# Mutating a minibinder against an Actinomadura DUF4439 protein

The target, a DUF4439 domain-containing protein from Actinomadura: MTAPSAATGKGTMVRIARDIVERAGVDVPALIAALTDAARAELSDFYRYGVLAAHPLAGMDGPLRQIVQDVRTEDRHHFDALAARICELEGRLPDDLFGFVRPAPPPSAADPVAELLVAERRAIETYTRLCERTAGRDHRTHDLVRALLNEELEHRAWFAEYAGIDSGAEPRFRAGFRGRSPYLPRTGPEPSA

The starting design, an 82-residue minibinder: MRERYERFLRRRARRYRRRNPDETEEVDEFLPIGLEFLENAEELARLYNPDFTAEDADEFSDEVFSEEDLEFLIRIVRLVMR

Structure prediction before any mutation:
């Protein structure tokens, strides 16, 4: 009696992550589809932000360009983390990721910040829904998408502060994060006074 | 301008190939993706600046498409091909 399960145990080990989530009652194919949609959105933002940040005549000053480049770095990290989780759940990345991820035209050629804020709001909505979907069931995905949600909230806050949407008042409360953006010059009374 | 972008990408891809000789197929699959990126990026840049010229294209390529961007897209190609 040769038990082949020990000789092929590597394949069995791969299913542990998926088995845990299935036992919690999660529709794993639907979760993989939602994570894949989030990864597509991250790749789309990576394309769009690269264009907006790089062209010297795109209407961005140095501080805004720096914010966008740092967000792009985090977008690459977000994609990698989502792709890793999809693979842990035994999903596959689709082969059409590049052919259907086009930058959307900006809403206004004179206001690239408005486009950036729209993109960050959509990301916040995506990760909010993923948090709701995984809470109390898929703890590992939940921890991941909570972290991503917090980073997207920070990205929105950086762009909003740059645009003056939130900066007219002293920042007294910032969701999940400390004070002013590290990318903008100080614009008010020195806090140490 | 396609010829300038293609030349730029092939130059960056040669440096990557020397460091990663086992990834020739992934690099070949990347090249049309990188080209589409730069052409789409140019289309958007022209919306913000209709005076965009061929001389702008060389500087634009360097600014839009870093070595990290190249490595990232090739990594995605590898993941998709598997």
């Amino acid at each position: 009696m040769t038990a082949p399960s020990a000789a092929t145990g590597k394949g069995t080990m791969v299913r542990i992550a998926r088995d845990i989530v299935e036992r919690a009652g999660v529709d794993v194919p639907a979760l993989i589809a939602a994570l894949t949609d989030a990864a597509r959105a991250e790749l789309s933002d990576f394309y769009r932000y690269g264009v907006l940040a790089a062209h010297p005549l795109a209407g961005m000053d140095g501080p805004l360009r720096q914010i966008v480049q740092d967000v792009r770095t985090e977008d690459r990290h977000h994609f990698d983390a989502l792709a890793a989780r999809i693979c842990e759940l035994e999903g596959r990345l689709p082969d059409d990721l590049f052919g259907f991820v086009r930058p959307a035209p900006p809403p206004s050629a004179a206001d690239p910040v408005a486009e950036l804020l729209v993109a960050e709001r959509r990301a916040i909505e995506t990760y909010t829904r993923l948090c709701e979907r995984t809470a109390g069931r898929d703890h590992r995905t939940h921890d991941l998408v909570r972290a991503l949600l917090n980073e997207e909230l920070e990205h929105r806050a950086w762009f909003a502060e740059y645009a003056g949407i939130d900066s007219g008042a002293e920042p007294r409360f910032r969701a999940g994060f400390r004070g002013r953006s590290p990318y903008l010059p100080r614009t008010g009374p020195e806090p140490s006074a | 301008m396609r010829e300038r972008y293609e030349r730029f990408l092939r130059r960056r891809a040669r440096r990557y190939r020397r460091r990663n000789p086992d990834e020739t197929e992934e690099v070949d699959e990347f090249l049309p993706i990188g080209l589409e990126f730069l052409e789409n990026a140019e289309e958007l840049a022209r919306l913000y600046n209709p005076d965009f010229t061929a001389e702008d294209a060389d500087e634009f390529s360097d600014e839009v498409f870093s070595e990290e961007d190249l490595e990232f897209l090739i990594r995605i190609v590898r993941l998709v091909m598997r």

The site was a largely helical face of the target with adjoining loops. Binder helix 2 lay across the target's Phe46, Tyr47 and Val51, and helix 3 met its Ala54 and His55. Binder helix 4 covered a nonpolar patch formed by the target's Leu43, Phe79 and Phe98, bordered by the charged Arg72, Arg76 and Asp80.

Every structure and binding outcome here was computed rather than measured. Each mutant was built from, and compared with, the working design, meaning the best design up to that point.

## p.Val80Ile

Predicted affinity for the p.Val80Ile mutant stayed about the same. Near the end of binder helix 4, valine had rested against the target's Asp95, whereas the larger isoleucine reached its Leu97 and Phe98. These were better chemical partners, but packing elsewhere slipped, and the mutation was not kept.

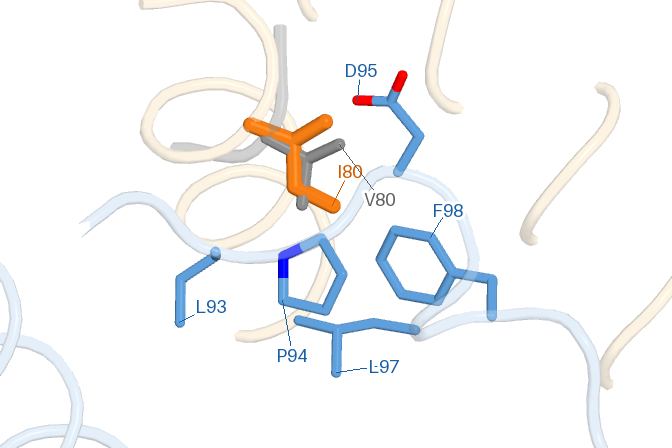
Position 80 in p.Val80Ile near target Asp95, Leu97 and Phe98, with the old side chain gray, the new one orange and target residues blue. Here and below, any dashes link polar atoms that lie close in one sampled model; a bond that most other predictions lack is treated as absent in the text.

## p.Ile33Tyr, p.Phe37Val and p.Ala41Trp

Carrying p.Ile33Tyr, p.Phe37Val and p.Ala41Trp in helix 2, the binder was predicted to be weaker than the working design. Tyr33 still met target Phe98, and Trp41 added target Tyr47 to its contact with Val51. Val37 kept target Tyr47 but no longer reached Phe46. Removing the ring may have hurt, though no mutation was tested separately.

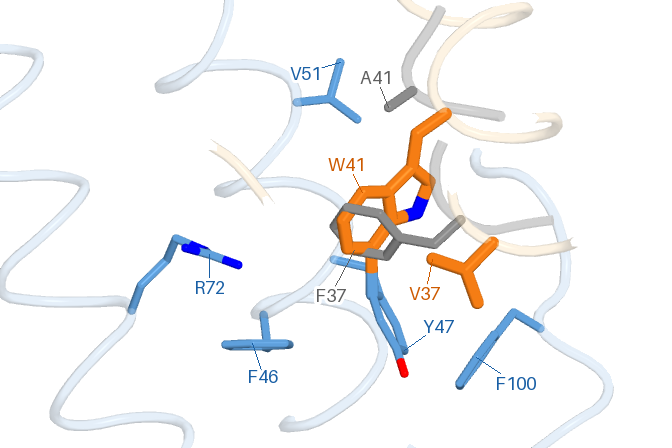
The p.Phe37Val and p.Ala41Trp mutations beside target Phe46, Tyr47 and Val51.

## p.Asp69Phe

The computed binding call for p.Asp69Phe was a loss. In binder helix 4, aspartate had packed against target Phe46 while forming salt bridges with target Arg72 and Arg76. Phenylalanine preserved only the packing, which suggested that the negative charge was valuable here.

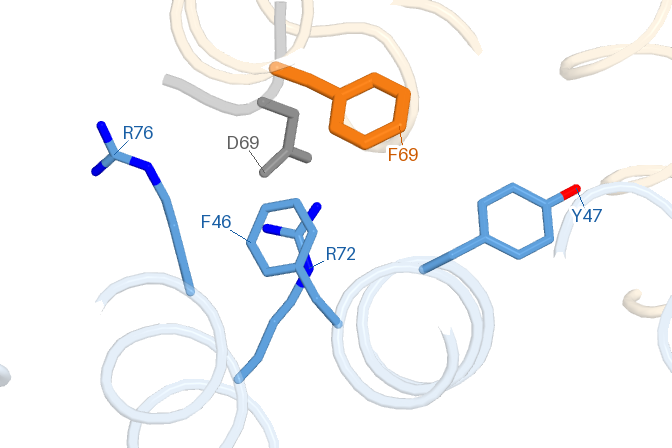
The p.Asp69Phe mutation among target Phe46, Arg72 and Arg76.

## p.Phe72Arg

The p.Phe72Arg mutation greatly weakened the modelled interaction. This helix 4 ring had nestled among the target's Leu43, Phe46, Arg76 and Phe79. Arginine retained Arg76 and paired with target Asp80, while binder Arg75 lost its own bridge to that aspartate. Rearranged charge pairing apparently could not replace the nonpolar packing.

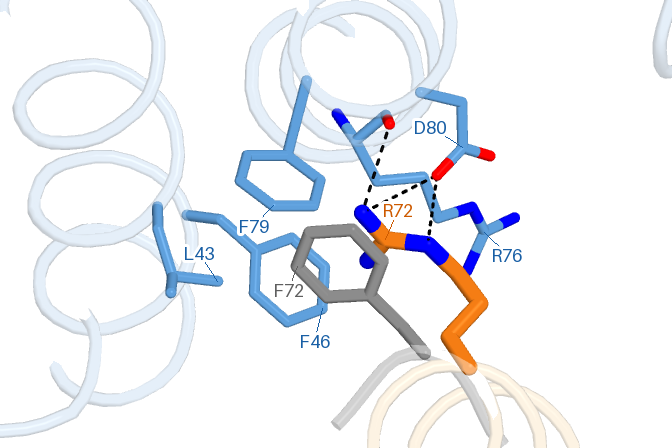
The p.Phe72Arg mutation with target Leu43, Phe46, Arg76, Phe79 and Asp80.

## p.Ala41Leu, p.Ala45Thr and p.Val64Lys

The combined effect of p.Ala41Leu, p.Ala45Thr and p.Val64Lys on predicted binding was negative. Leu41 and Thr45 in helix 2 still touched target Val51 and His55, respectively, and Lys64 in helix 3 still touched target Ala54. The larger side chains found no new partners, and the contacts did not explain the decline.

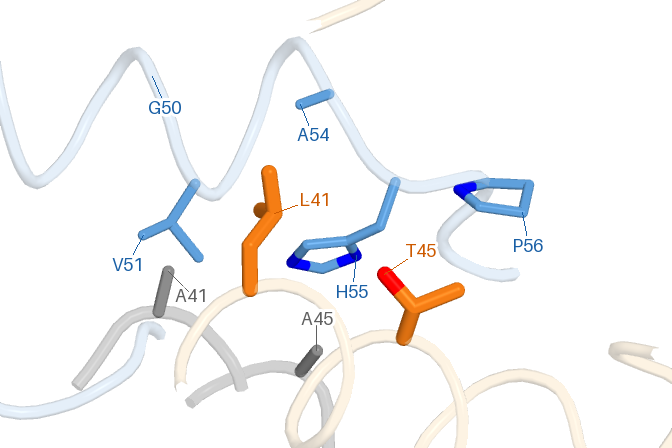
The p.Ala41Leu and p.Ala45Thr mutations near target Val51 and His55.

## p.Ala45Asn, p.Phe72Arg and p.Ile76Pro

Predicted affinity for the mutant combining p.Ala45Asn, p.Phe72Arg and p.Ile76Pro fell sharply. It could not be placed reliably on the target, so its contacts were unknown. Binder Ala45 had met target His55, and binder Ile76 had covered target Leu43, Phe79 and Phe98. The arginine had already been damaging alone, and proline, lacking a backbone amide hydrogen, may also have disrupted helix 4.

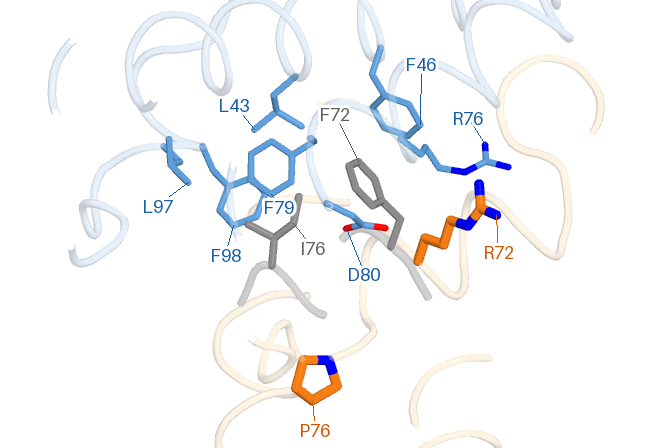
The p.Phe72Arg and p.Ile76Pro mutations, laid onto the earlier design's pose, near target Leu43, Phe46, Phe79 and Phe98.

## p.Glu63Lys, p.Asp69Phe and p.Leu73Ser

With p.Glu63Lys, p.Asp69Phe and p.Leu73Ser, the binder was expected to be weaker than the working design. Lys63 stayed against target Ala54. In helix 4, Phe69 and Ser73 both left target Phe46 for Tyr47, the ring packing and the serine hydrogen bonding. The salt bridges from position 69 vanished again, consistent with the result for p.Asp69Phe alone.

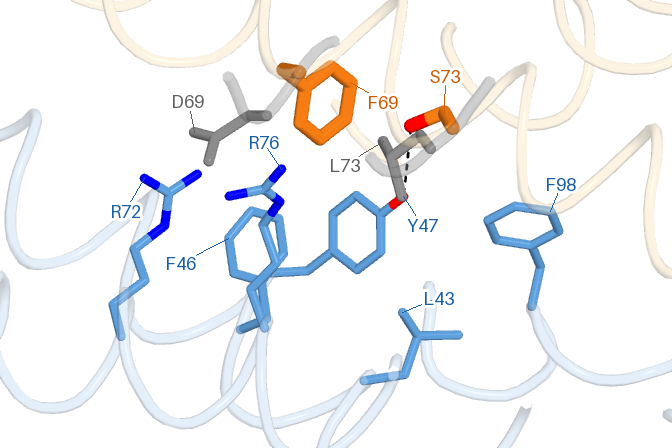
The p.Asp69Phe and p.Leu73Ser mutations near target Phe46, Tyr47, Arg72 and Arg76.

## p.Val80Arg

For p.Val80Arg, the predicted binding call was essentially no change. Where valine had leaned on target Asp95, arginine hydrogen bonded to that residue's backbone and packed against target Phe98. This end of helix 4 seemed to leave room for a long, charged side chain.

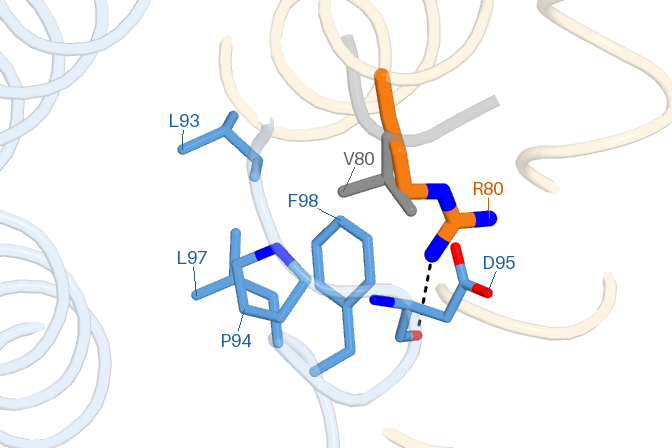
The p.Val80Arg mutation beside target Asp95 and Phe98.

## p.Leu47Tyr

The p.Leu47Tyr mutation left the modelled interaction much as it was. Leucine in binder helix 2 had only grazed target Ala109, and tyrosine brushed the same loop at Pro106, Pro107 and Ala109. Such glancing contact probably buried little additional surface.

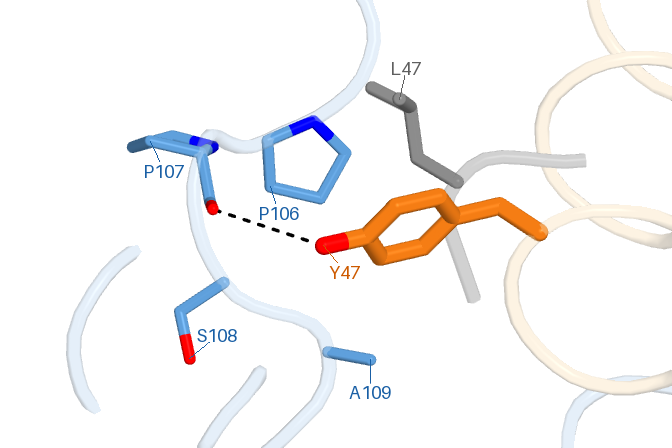
The p.Leu47Tyr mutation alongside target Pro106, Pro107 and Ala109.

## p.Glu36Gln

The predicted effect of p.Glu36Gln on binding was neutral. This helix 2 glutamate had skimmed target Phe98 and Arg102, and glutamine skimmed target Tyr47, Phe98 and Phe100. Unlike binder Asp69, it had no salt bridge to lose at this stage, which may explain the tolerance.

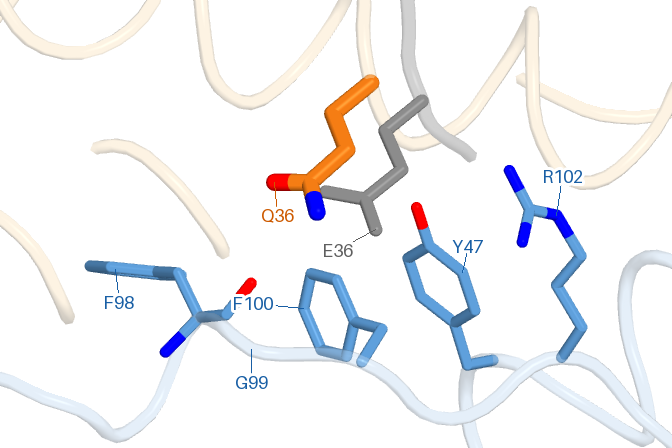
The p.Glu36Gln mutation near target Tyr47, Phe98, Phe100 and Arg102.

## p.Val77Glu

Predicted affinity went down with p.Val77Glu. Valine in binder helix 4 had packed against target Phe98, but glutamate made only faint contact. A carboxylate is costly to strip of water, so it was probably a poor neighbour for this aromatic ring.

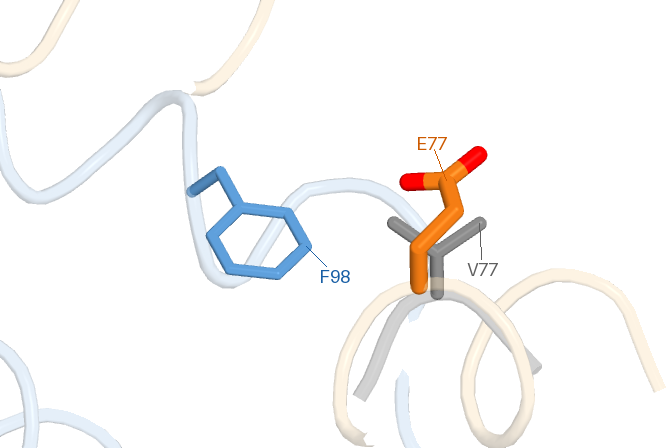
The p.Val77Glu mutation next to target Phe98.

## p.Glu3Ala

Carrying p.Glu3Ala, the binder was predicted to be no different from the working design. Neither side chain at this helix 1 position made lasting contact with the target, so there was little at the interface to disturb.

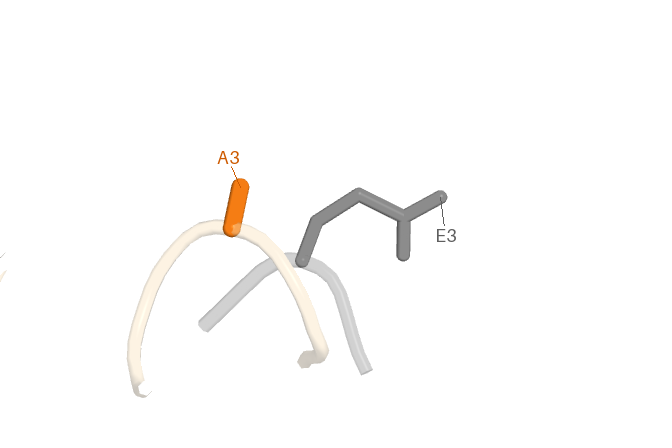
The p.Glu3Ala mutation, with no target residue close enough to draw.

## p.Leu44Phe, p.Glu63Arg and p.Asp69Pro

The computed call for p.Leu44Phe, p.Glu63Arg and p.Asp69Pro together was a large loss. Phe44 in helix 2 kept target Val51 and exchanged Pro103 for Leu52 and Pro106. Arg63 in helix 3 brought positive charge close to target Arg65, while Pro69 gave up the salt bridges to target Arg72 and Arg76, although binder Glu68 picked up the latter. Repulsion and lost charge pairing were plausible causes, but could not be separated.

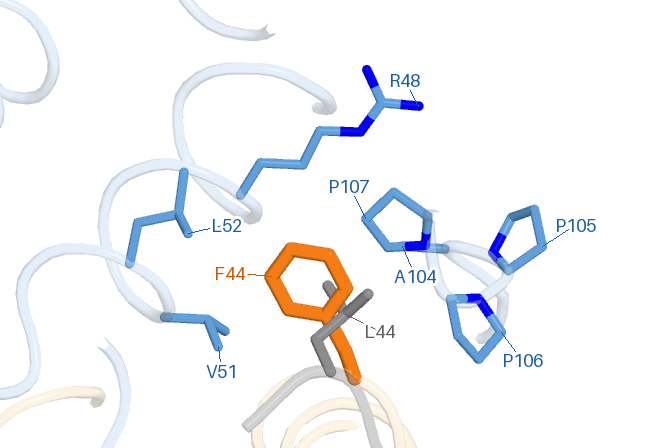
The p.Leu44Phe mutation near target Val51, Leu52 and Pro106.

## p.Phe65Ile, p.Leu70Phe and p.Val80Ile

Together, p.Phe65Ile, p.Leu70Phe and p.Val80Ile strengthened the predicted interaction, and this mutant became the working design. Binder positions 65, in a loop, and 70, in helix 4, had no persistent target contact before or after. Ile80 kept target Asp95 and added Leu97 and Phe98. Elsewhere, binder Val64 gained a backbone hydrogen bond to target Arg72.

Because p.Val80Ile alone had been neutral, the improvement seemed to need one or both companions, perhaps through altered packing within the binder.

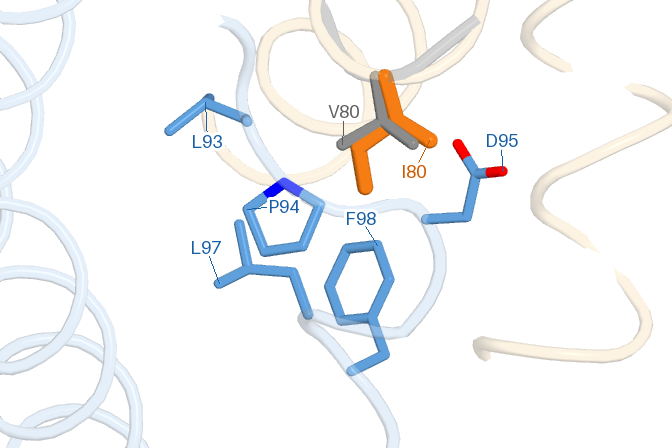
The p.Val80Ile mutation with target Asp95, Leu97 and Phe98.

## p.Phe37Tyr

The effect of p.Phe37Tyr on modelled binding was positive, and it was carried forward. Phenylalanine in helix 2 had packed against target Phe46 and Tyr47. Tyrosine left Phe46 but reached target Phe100 and Val101, keeping Tyr47 and forming a backbone hydrogen bond with it.

Nearby, binder Glu36 met target Val101, and binder Asn40 switched its hydrogen bonding from target Tyr47 to the Val101 backbone. A ring with a polar tip appeared to suit this boundary between helix and loop.

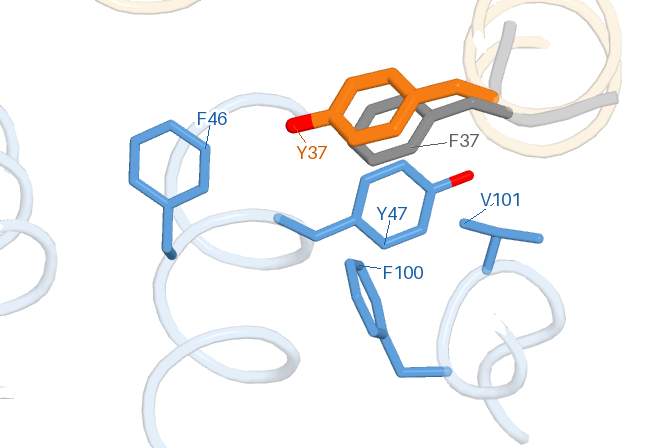
The p.Phe37Tyr mutation among target Phe46, Tyr47, Phe100 and Val101.

## p.Phe60Met

Predicted affinity for the p.Phe60Met mutant dropped. The ring in binder helix 3 had covered target Val51 and Ala54, whereas methionine held only Ala54. Binder Glu36 and Asn40 also lost their recent contacts with target Val101, so the rigid ring may have helped seat the wider interface.

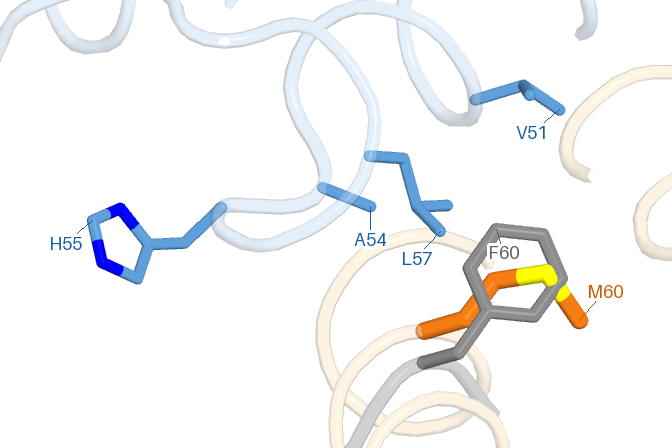
The p.Phe60Met mutation beside target Val51 and Ala54.

## p.Met81Arg

With p.Met81Arg, the binder was predicted to be stronger than the working design, and replaced it. Neither residue at this end of helix 4 consistently touched the target. Elsewhere, binder Tyr37 gained target Phe46, and binder Leu44 and Leu47 gained target Pro106. The benefit was presumably indirect, and the contacts did not reveal how it arose.

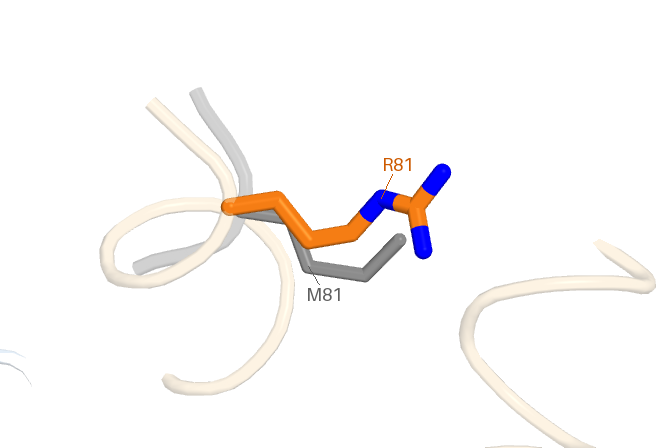
The p.Met81Arg mutation, with no target residue near enough to be shown.

## p.Ala45Tyr

The predicted binding call for p.Ala45Tyr was little change, and it was not retained. Alanine in helix 2 had lain only loosely against target Val51 and Leu57. Tyrosine packed against those and Ala54, and hydrogen bonded to the backbone of target Pro56. However, binder Asn49 lost its bond to that backbone, and binder Glu68 its bridge to target Arg76, possibly cancelling the gains.

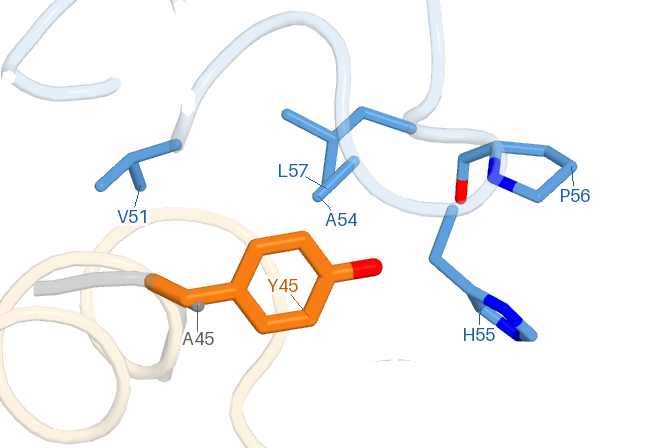
The p.Ala45Tyr mutation near target Val51, Ala54, Pro56 and Leu57.

## The final design

The best design carried p.Phe37Tyr, p.Phe65Ile, p.Leu70Phe, p.Val80Ile and p.Met81Arg. It was predicted to bind far better than the starting design, with a confidently modelled interface.

Its sequence: MRERYERFLRRRARRYRRRNPDETEEVDEFLPIGLEYLENAEELARLYNPDFTAEDADEFSDEVISEEDFEFLIRIVRLIRR

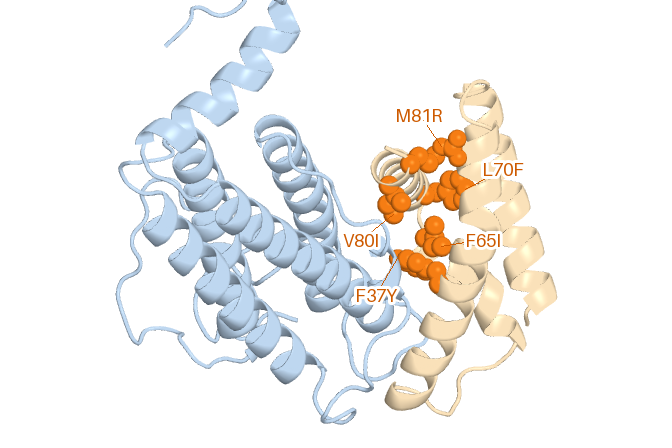
The whole final complex, with the target pale blue, the binder pale orange and side chains that differ from the start as orange spheres.

## What this target wants from a binder

The predictions favored a nonpolar face on binder helix 4. Phe72 covered target Leu43, Phe46 and Phe79, while Ile76, Val77 and Ile80 gathered around target Phe98. Charge fared poorly at binder positions 72 and 77, though it was tolerated at 80.

Around that face, the models favored complementary charges. Binder Asp69 paired with target Arg72 and Arg76, and every mutant replacing it declined. In the final model, binder Glu63, Glu68 and Arg75 also paired with target Arg65, Arg76 and Asp80, respectively.

Aromatic side chains were preferred at binder positions 37 and 60, with tyrosine at 37 linking target Tyr47 to the loop at Phe100 and Val101. Binder Leu44 and Tyr48 extended the packing over target Val51 and Leu52, though their individual contributions were not isolated. Ile65, Phe70 and Arg81 accompanied predicted gains without steady target contact, so positions off the interface also deserved attention.

The predictions argued against burying charge in the nonpolar patch or giving up the aspartate at 69. Less certainly, since these changes came only in combinations, they discouraged proline in helix 4 and positive charge at binder position 63.